Reshaping a two-helix minibinder for a Prochlorococcus protein

Our starting design is a 67-residue minibinder that lays two helices against a largely hydrophobic surface on a DUF3307 domain-containing protein from Prochlorococcus.

Target sequence: MYFLEKLVPLVLGHFVADFAIQTDTVAINKCPNNNSKININWSWWMTGHVSLHGLIVFFVTGNSYLAFAEAIIHFYIDYLKCMGKFNLLIDQTLHIICKMIWVLFIIST

Starting binder: DKREEAFVKLLEASFEMNKEIDKIAKEVEEDADKNGEPSEELQEKLEKKVQQASFFYLFLFFFFALN

Predicted structure:
């Protein structure tokens, strides 16, 4: 019961951030290897995106360390997807696994 | 209660900021398609909005980390 009470908001918040808030513009321009005609460094787009994900984890869990960990891990997963190492399914599966790990951490403490 | 309210406000602000950014980004893309390059004015407008959004998230992130 408690596991799902924390996991569900984390997963829903993740999908809201990745699919509802993140536009195709952000998804393309956050990748260092993009061919976009928008001349704004990828790091600005990526920083905003991963910081939002970190904040969502903070607001659901109350844990600043998990929020920081989420921002870092989300960056690496998205970066690897940008570089062609992961398809969408693998990318999203890894993100959900991260949310499960965050919840297991919260339950154990 | 306060945390839930802050969470809703975060999502609302995020939707509004990203909707505005996407609107300006589409203008930049249309201008680039028409003229080969986007105007400097549109490009600068978009860059400021993107930077403002990232600074907003970073501010909140560090604000809560210091708390």
């Amino acid at each position: 019961m408690y596991f799902l009470e924390k996991l569900v908001p984390l997963v829903l918040g993740h999908f809201v951030a990745d699919f509802a808030i993140q536009t195709d513009t952000v998804a393309i321009n956050k990748c260092p290897n993009n061919n976009s005609k928008i001349n704004i460094n990828w790091s600005w787009w990526m920083t905003g995106h991963v910081s939002l994900h970190g904040l969502i984890v903070f607001f659901v869990t109350g844990n600043s360390y998990l929020a920081f960990a989420e921002a870092i891990i989300h960056f690496y997963i998205d970066y690897l997807k940008c570089m062609g190492k992961f398809n969408l399914l693998i990318d999203q599966t890894l993100h959900i696994i991260c949310k499960m790990i965050w919840v297991l951490f919260i339950i154990s403490t | 209660d306060k945390r839930e309210e802050a969470f809703v406000k975060l999502l609302e602000a995020s939707f509004e900021m990203n909707k505005e950014i996407d609107k300006i980004a589409k203008e930049v893309e249309e201008d680039a398609d028409k003229n080969g390059e986007p105007s400097e004015e549109l490009q600068e407008k978009l860059e400021k909005k993107v930077q403002q959004a990232s600074f907003f998230y970073l501010f909140l992130f560090f604000f809560f980390a210091l708390n």

From the binder's first helix, Phe7 and Leu10 reach a patch around target Leu55 and Phe59. From the second, Ser54 hydrogen-bonds to the backbone of target Trp44 and Gly48, while Tyr57, Phe61 and Phe64 continue along that target helix.

All structures and binding effects here come from computation, not measurement. Each mutant carries several swaps in the binder and is compared with the reference, the best design so far.

1. True or false: R3I, S14R, E47A and F64M strengthen binding? False; predicted binding gets much weaker. Binder Met64 loses the phenylalanine's contact with target Phe59, and binder Leu10 leaves target Leu52 and Leu55. The new Arg14 also brings a charge against the target's nonpolar Ile21. Either change could contribute.

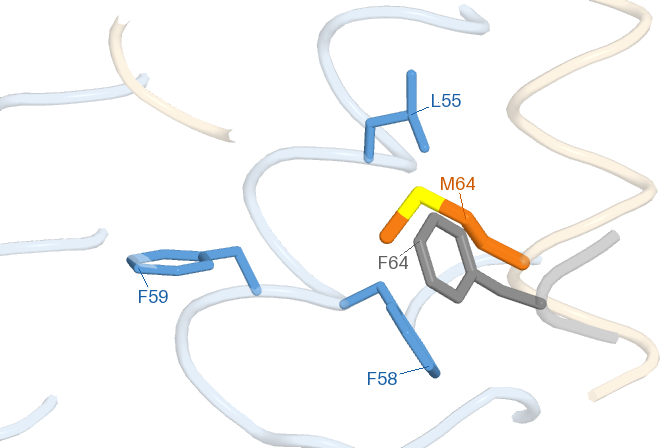
F64M beside target Leu55, Phe58 and Phe59, with the old side chain gray, the new one orange and the target's residues blue. Here and below, any dashes link polar atoms that lie close in one sampled model; some don't hold up in repeat predictions, and the text doesn't count them.

2. How does the R3K, L10V, Q43H and S54E mutant fare? It is predicted to fare worse. The shorter Val10 keeps target Phe59 but no longer reaches Leu52 or Leu55, and binder Glu54 gives up serine's backbone hydrogen bonds. New bonds from binder Lys3 and His43 to the target backbone apparently cannot compensate.

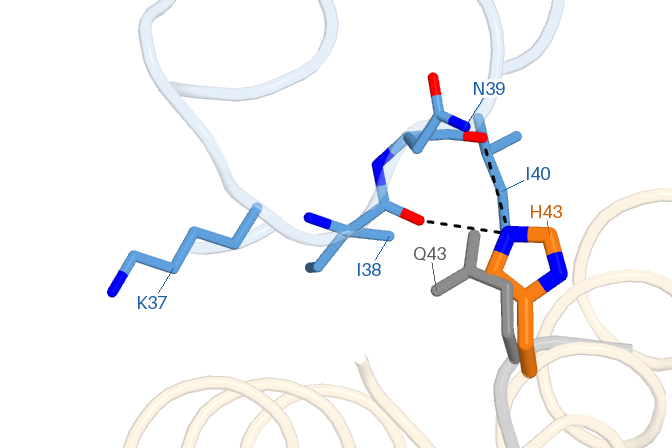
Q43H with target Lys37, Ile38, Asn39 and Ile40.

3. Do E47Q and Q51N raise binding? They don't; in the model they lower it. Binder Gln47 still rests on target Ile40, but Asn51, one carbon shorter than glutamine, only grazes target Trp44. Binder Ser54 also loses its bond to target Gly48. A looser hold around the tryptophan may be responsible.

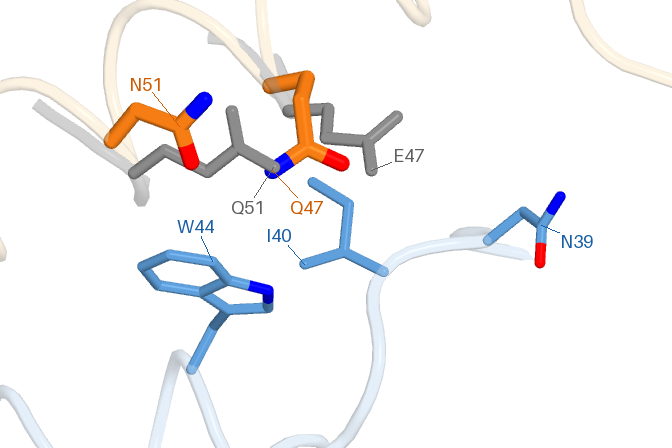
E47Q and Q51N near target Asn39, Ile40 and Trp44.

4. What affinity change is expected from F15Y and E47K? None to speak of. Either ring at binder position 15 only brushes target Ala20 and Ile21. Position 47 reverses its charge yet stays against target Ile40, suggesting that this contact cares little about charge.

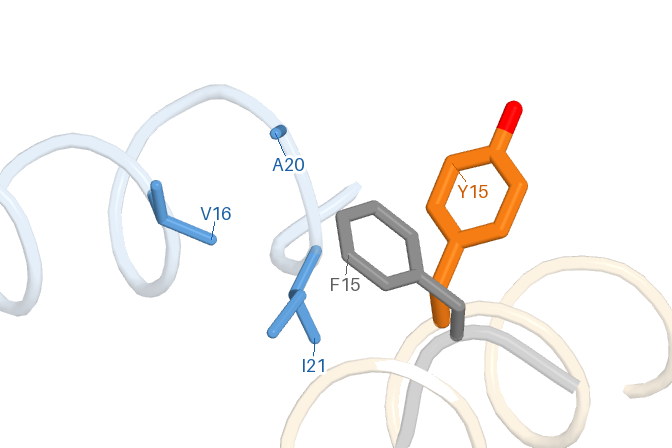
F15Y near target Val16, Ala20 and Ile21.

5. True or false: E12A, E47Q, F64Y and A65P strengthen binding? False; computed binding is essentially unchanged. Binder Pro65 gains contact with target Phe58, Ser64 and Phe68, where alanine hardly reached the surface. Meanwhile, binder Ser54 loses its bond to target Gly48 and binder Tyr57 leaves target Leu55, so gains and losses may cancel.

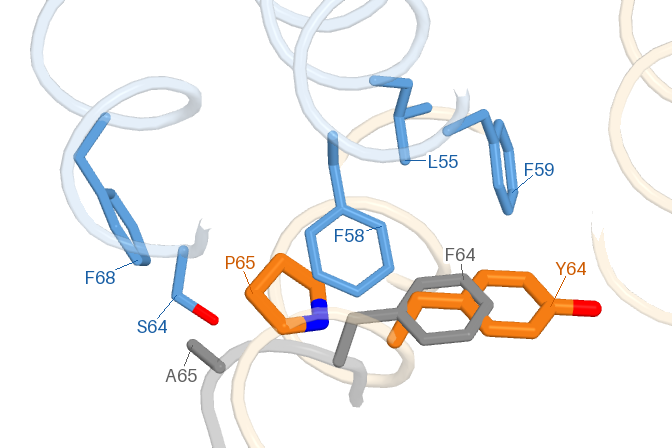
F64Y and A65P with target Leu55, Phe58, Phe59, Ser64 and Phe68.

6. How does the N35E, E47Q and F64Y mutant compare? It fares about equally in the prediction. Binder position 35 stays off the interface, and Gln47 keeps target Ile40. Tyr64 adds a hydroxyl but preserves the aromatic ring that meets target Phe58 and Phe59.

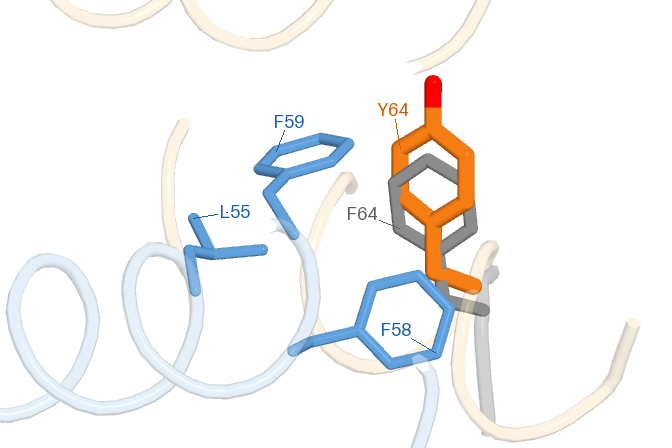
F64Y beside target Leu55, Phe58 and Phe59.

7. Do R3K and E47A raise binding? They don't; modelled binding is flat. Binder Lys3 lies against target Phe59 as arginine did, and it remains positive, though no longer close to target Lys6. Even a small alanine at position 47 maintains contact with target Ile40.

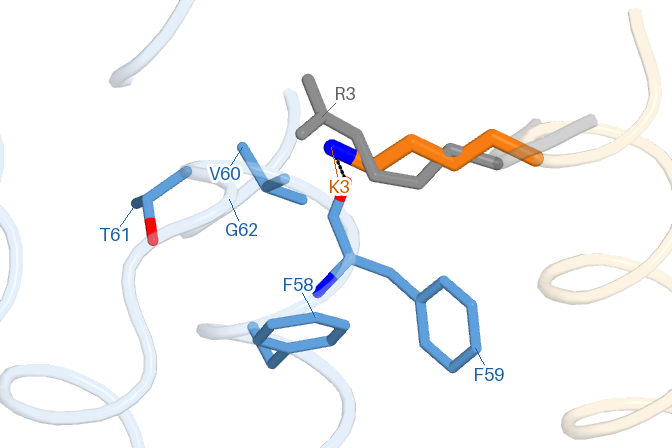
R3K with target Phe58, Phe59, Val60, Thr61 and Gly62.

8. What is the expected affinity change with R3M, E27A, E47Q and S54N? An increase, making this mutant the reference. Binder Met3 removes a positive charge near target Lys6 and reaches target Phe58 as well as Phe59, a natural setting for a flexible hydrophobic chain. Binder Asn54 keeps serine's backbone bonds, while Ala27 is off the interface. Methionine is a plausible contributor, but it is never tested alone.

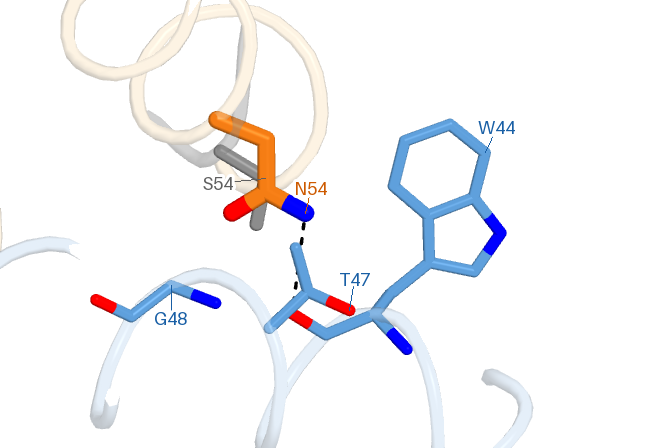
S54N with target Trp44, Thr47 and Gly48.

9. True or false: E29D and Q51E strengthen binding? False; predicted binding hardly moves. The shorter Asp29 mostly withdraws from target Ile38, and binder Asp33 loses its salt bridge to target Lys37, apparently at little cost. Binder Glu51 matches glutamine's length and stays on target Trp44.

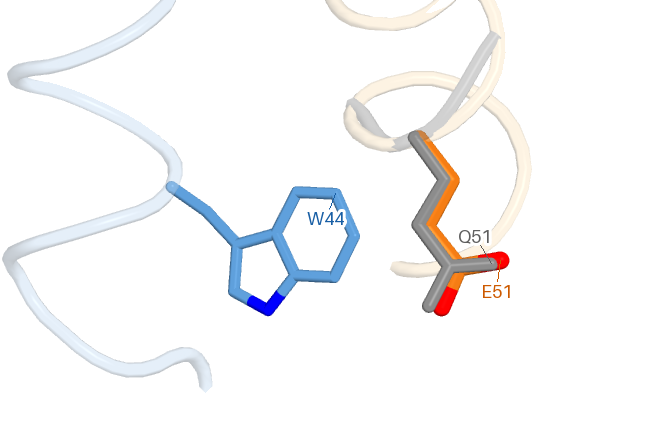
Q51E beside target Trp44.

10. How does the S14Y, Y57W and F61V mutant fare? Far worse, by the computation. Binder Tyr57 spanned target Gly48, Ser51, Leu52 and Leu55, but the bulkier tryptophan keeps only Leu55. Valine at 61 gives up nearly all the phenylalanine's contacts. Binder Tyr14 gains a bond to the backbone of target Gly48, which seems a poor trade for so much packing.

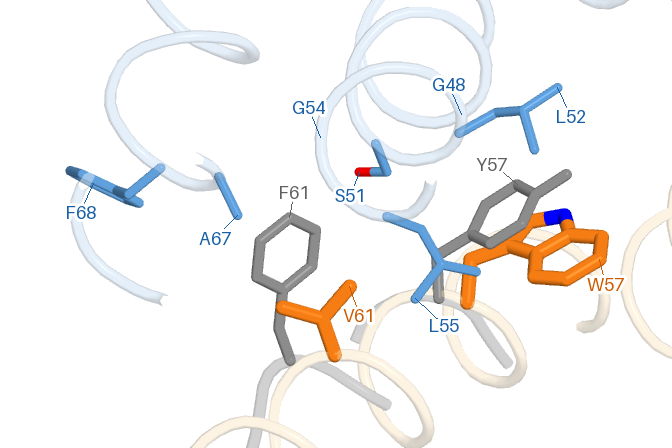
F61V and Y57W with target Gly48, Ser51, Leu52, Gly54, Leu55, Ala67 and Phe68.

11. Do F15Y, F63K and F64Y raise binding? They do in the model, and this becomes the reference. The contacts don't explain why. Binder Tyr15 eases away from target Ile21, position 63 has no lasting contact before or after, and Tyr64 keeps target Phe58 and Phe59 while losing Leu55. Both tyrosine swaps appeared earlier in neutral mutants, though on a different background.

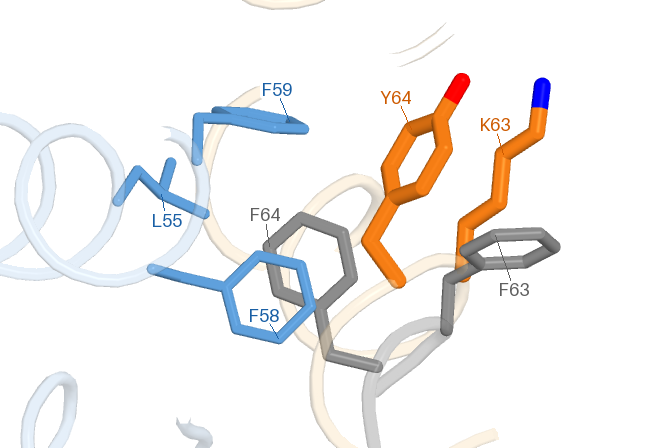
F64Y and F63K near target Leu55, Phe58 and Phe59.

12. What affinity change is expected from E40P, Q47E, Q51N and N54L? A decrease. Binder Leu54 touches target Trp44 and Thr47, but its side chain cannot replace asparagine's hydrogen bonds, echoing the loss with glutamate. Binder Tyr57 also leaves target Leu55. Pro40, though off the interface, could disturb the binder's second helix.

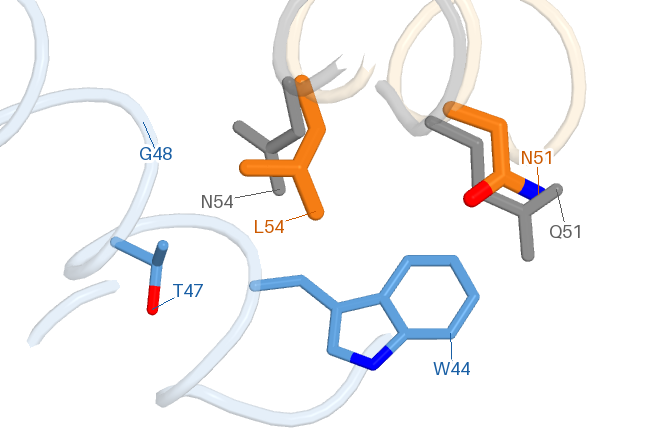
N54L and Q51N with target Trp44, Thr47 and Gly48.

13. True or false: N18Q, E29W, Q47N and Y64L strengthen binding? False; computed binding gets weaker. Binder Trp29 extends its contact from target Ile38 to Ser36 and Lys37. However, binder Leu64 loses target Phe59, as methionine did, and binder Met3 loses target Phe58. A ring at position 64 may suit this aromatic patch better.

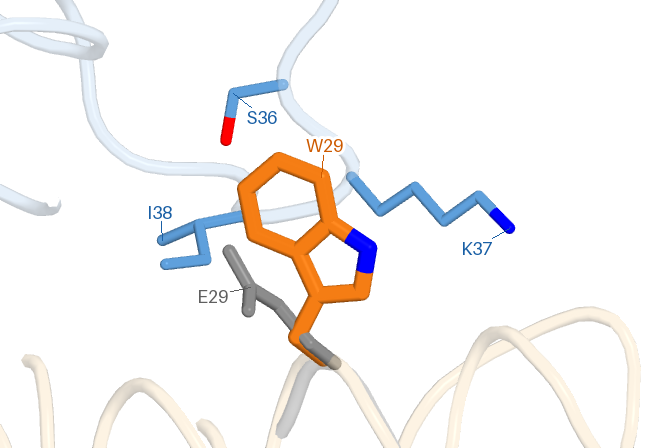
E29W beside target Ser36, Lys37 and Ile38.

14. How does the A25G and L60V mutant compare? It is predicted to fare better and takes over as the reference. Binder Val60 holds target Leu55 and adds Phe59. Gly25 largely gives up alanine's contact with target Thr25, while binder Leu46 gains target Trp45 and binder Phe61 loses target Ser51 and Gly54. The smaller residues may let the helices settle differently, though their effects can't be separated.

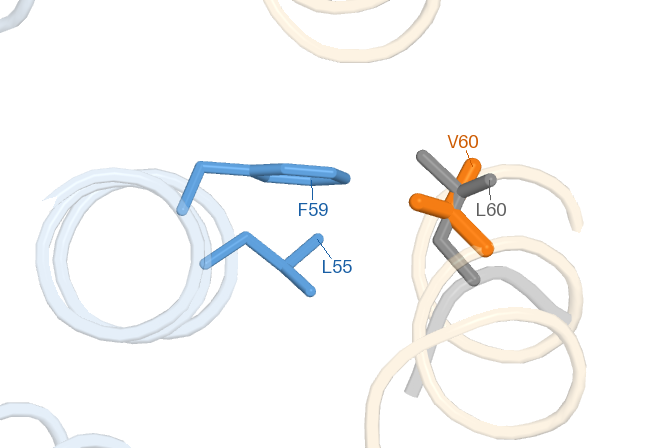
L60V with target Leu55 and Phe59.

15. Do K2E, D33E, Q51N and N54H raise binding? They don't; predicted binding stays level. Binder Glu33 drops the salt bridge to target Lys37, while His54 preserves the bonds to the target backbone. Binder Asn51 now hydrogen-bonds to target Trp44, so shortening this residue is not always accompanied by a worse result.

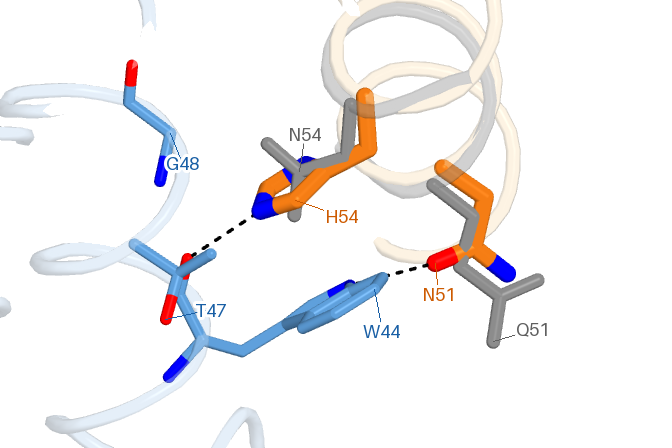
N54H and Q51N with target Trp44, Thr47 and Gly48.

16. What is the expected affinity change with V28F, Q47F, Y57S and A65T? A large decrease. Serine at binder position 57 scarcely reaches the surface tyrosine covered, and binder Asn54 loses its bond to target Gly48. The new phenylalanines add contacts with target Lys37 and Trp44, but these evidently cannot offset the losses.

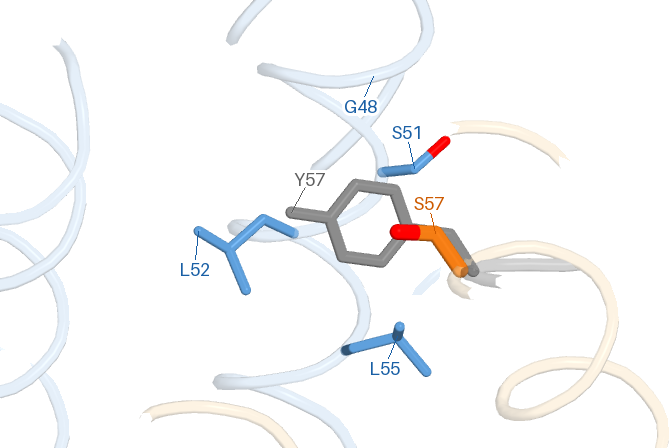
Y57S with target Gly48, Ser51, Leu52 and Leu55.

The best design overall is mutant 14, carrying R3M, F15Y, A25G, E27A, E47Q, S54N, L60V, F63K and F64Y. It is predicted to bind far better than the start, with a confidently modelled interface.

Final binder: DKMEEAFVKLLEASYEMNKEIDKIGKAVEEDADKNGEPSEELQEKLQKKVQQANFFYLFVFFKYALN

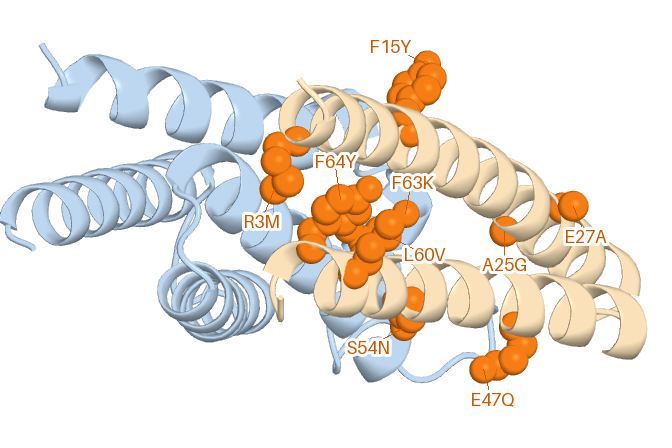
The final complex, with the target pale blue, the binder pale orange and side chains that differ from the start as orange spheres.

So what does this target want? The predictions favor hydrophobic cover around its Leu55, Phe58 and Phe59, supplied by binder Met3, Phe7, Leu10, Val60, Phe61 and an aromatic ring at 64. They favor tyrosine at binder position 57, since both replacements occur in mutants predicted to be far worse. Binder position 54 appears to need a side chain that hydrogen-bonds to the backbone of target Trp44 and Gly48, as serine, asparagine and histidine do.

Binder position 47 seems permissive, and the salt bridge to target Lys37 looks dispensable. The predictions argue against shrinking binder Leu10 or Phe61, placing large residues at 14, using glutamate or leucine at 54, or losing the ring at 64. Because swaps always come in groups, each of these preferences remains an inference.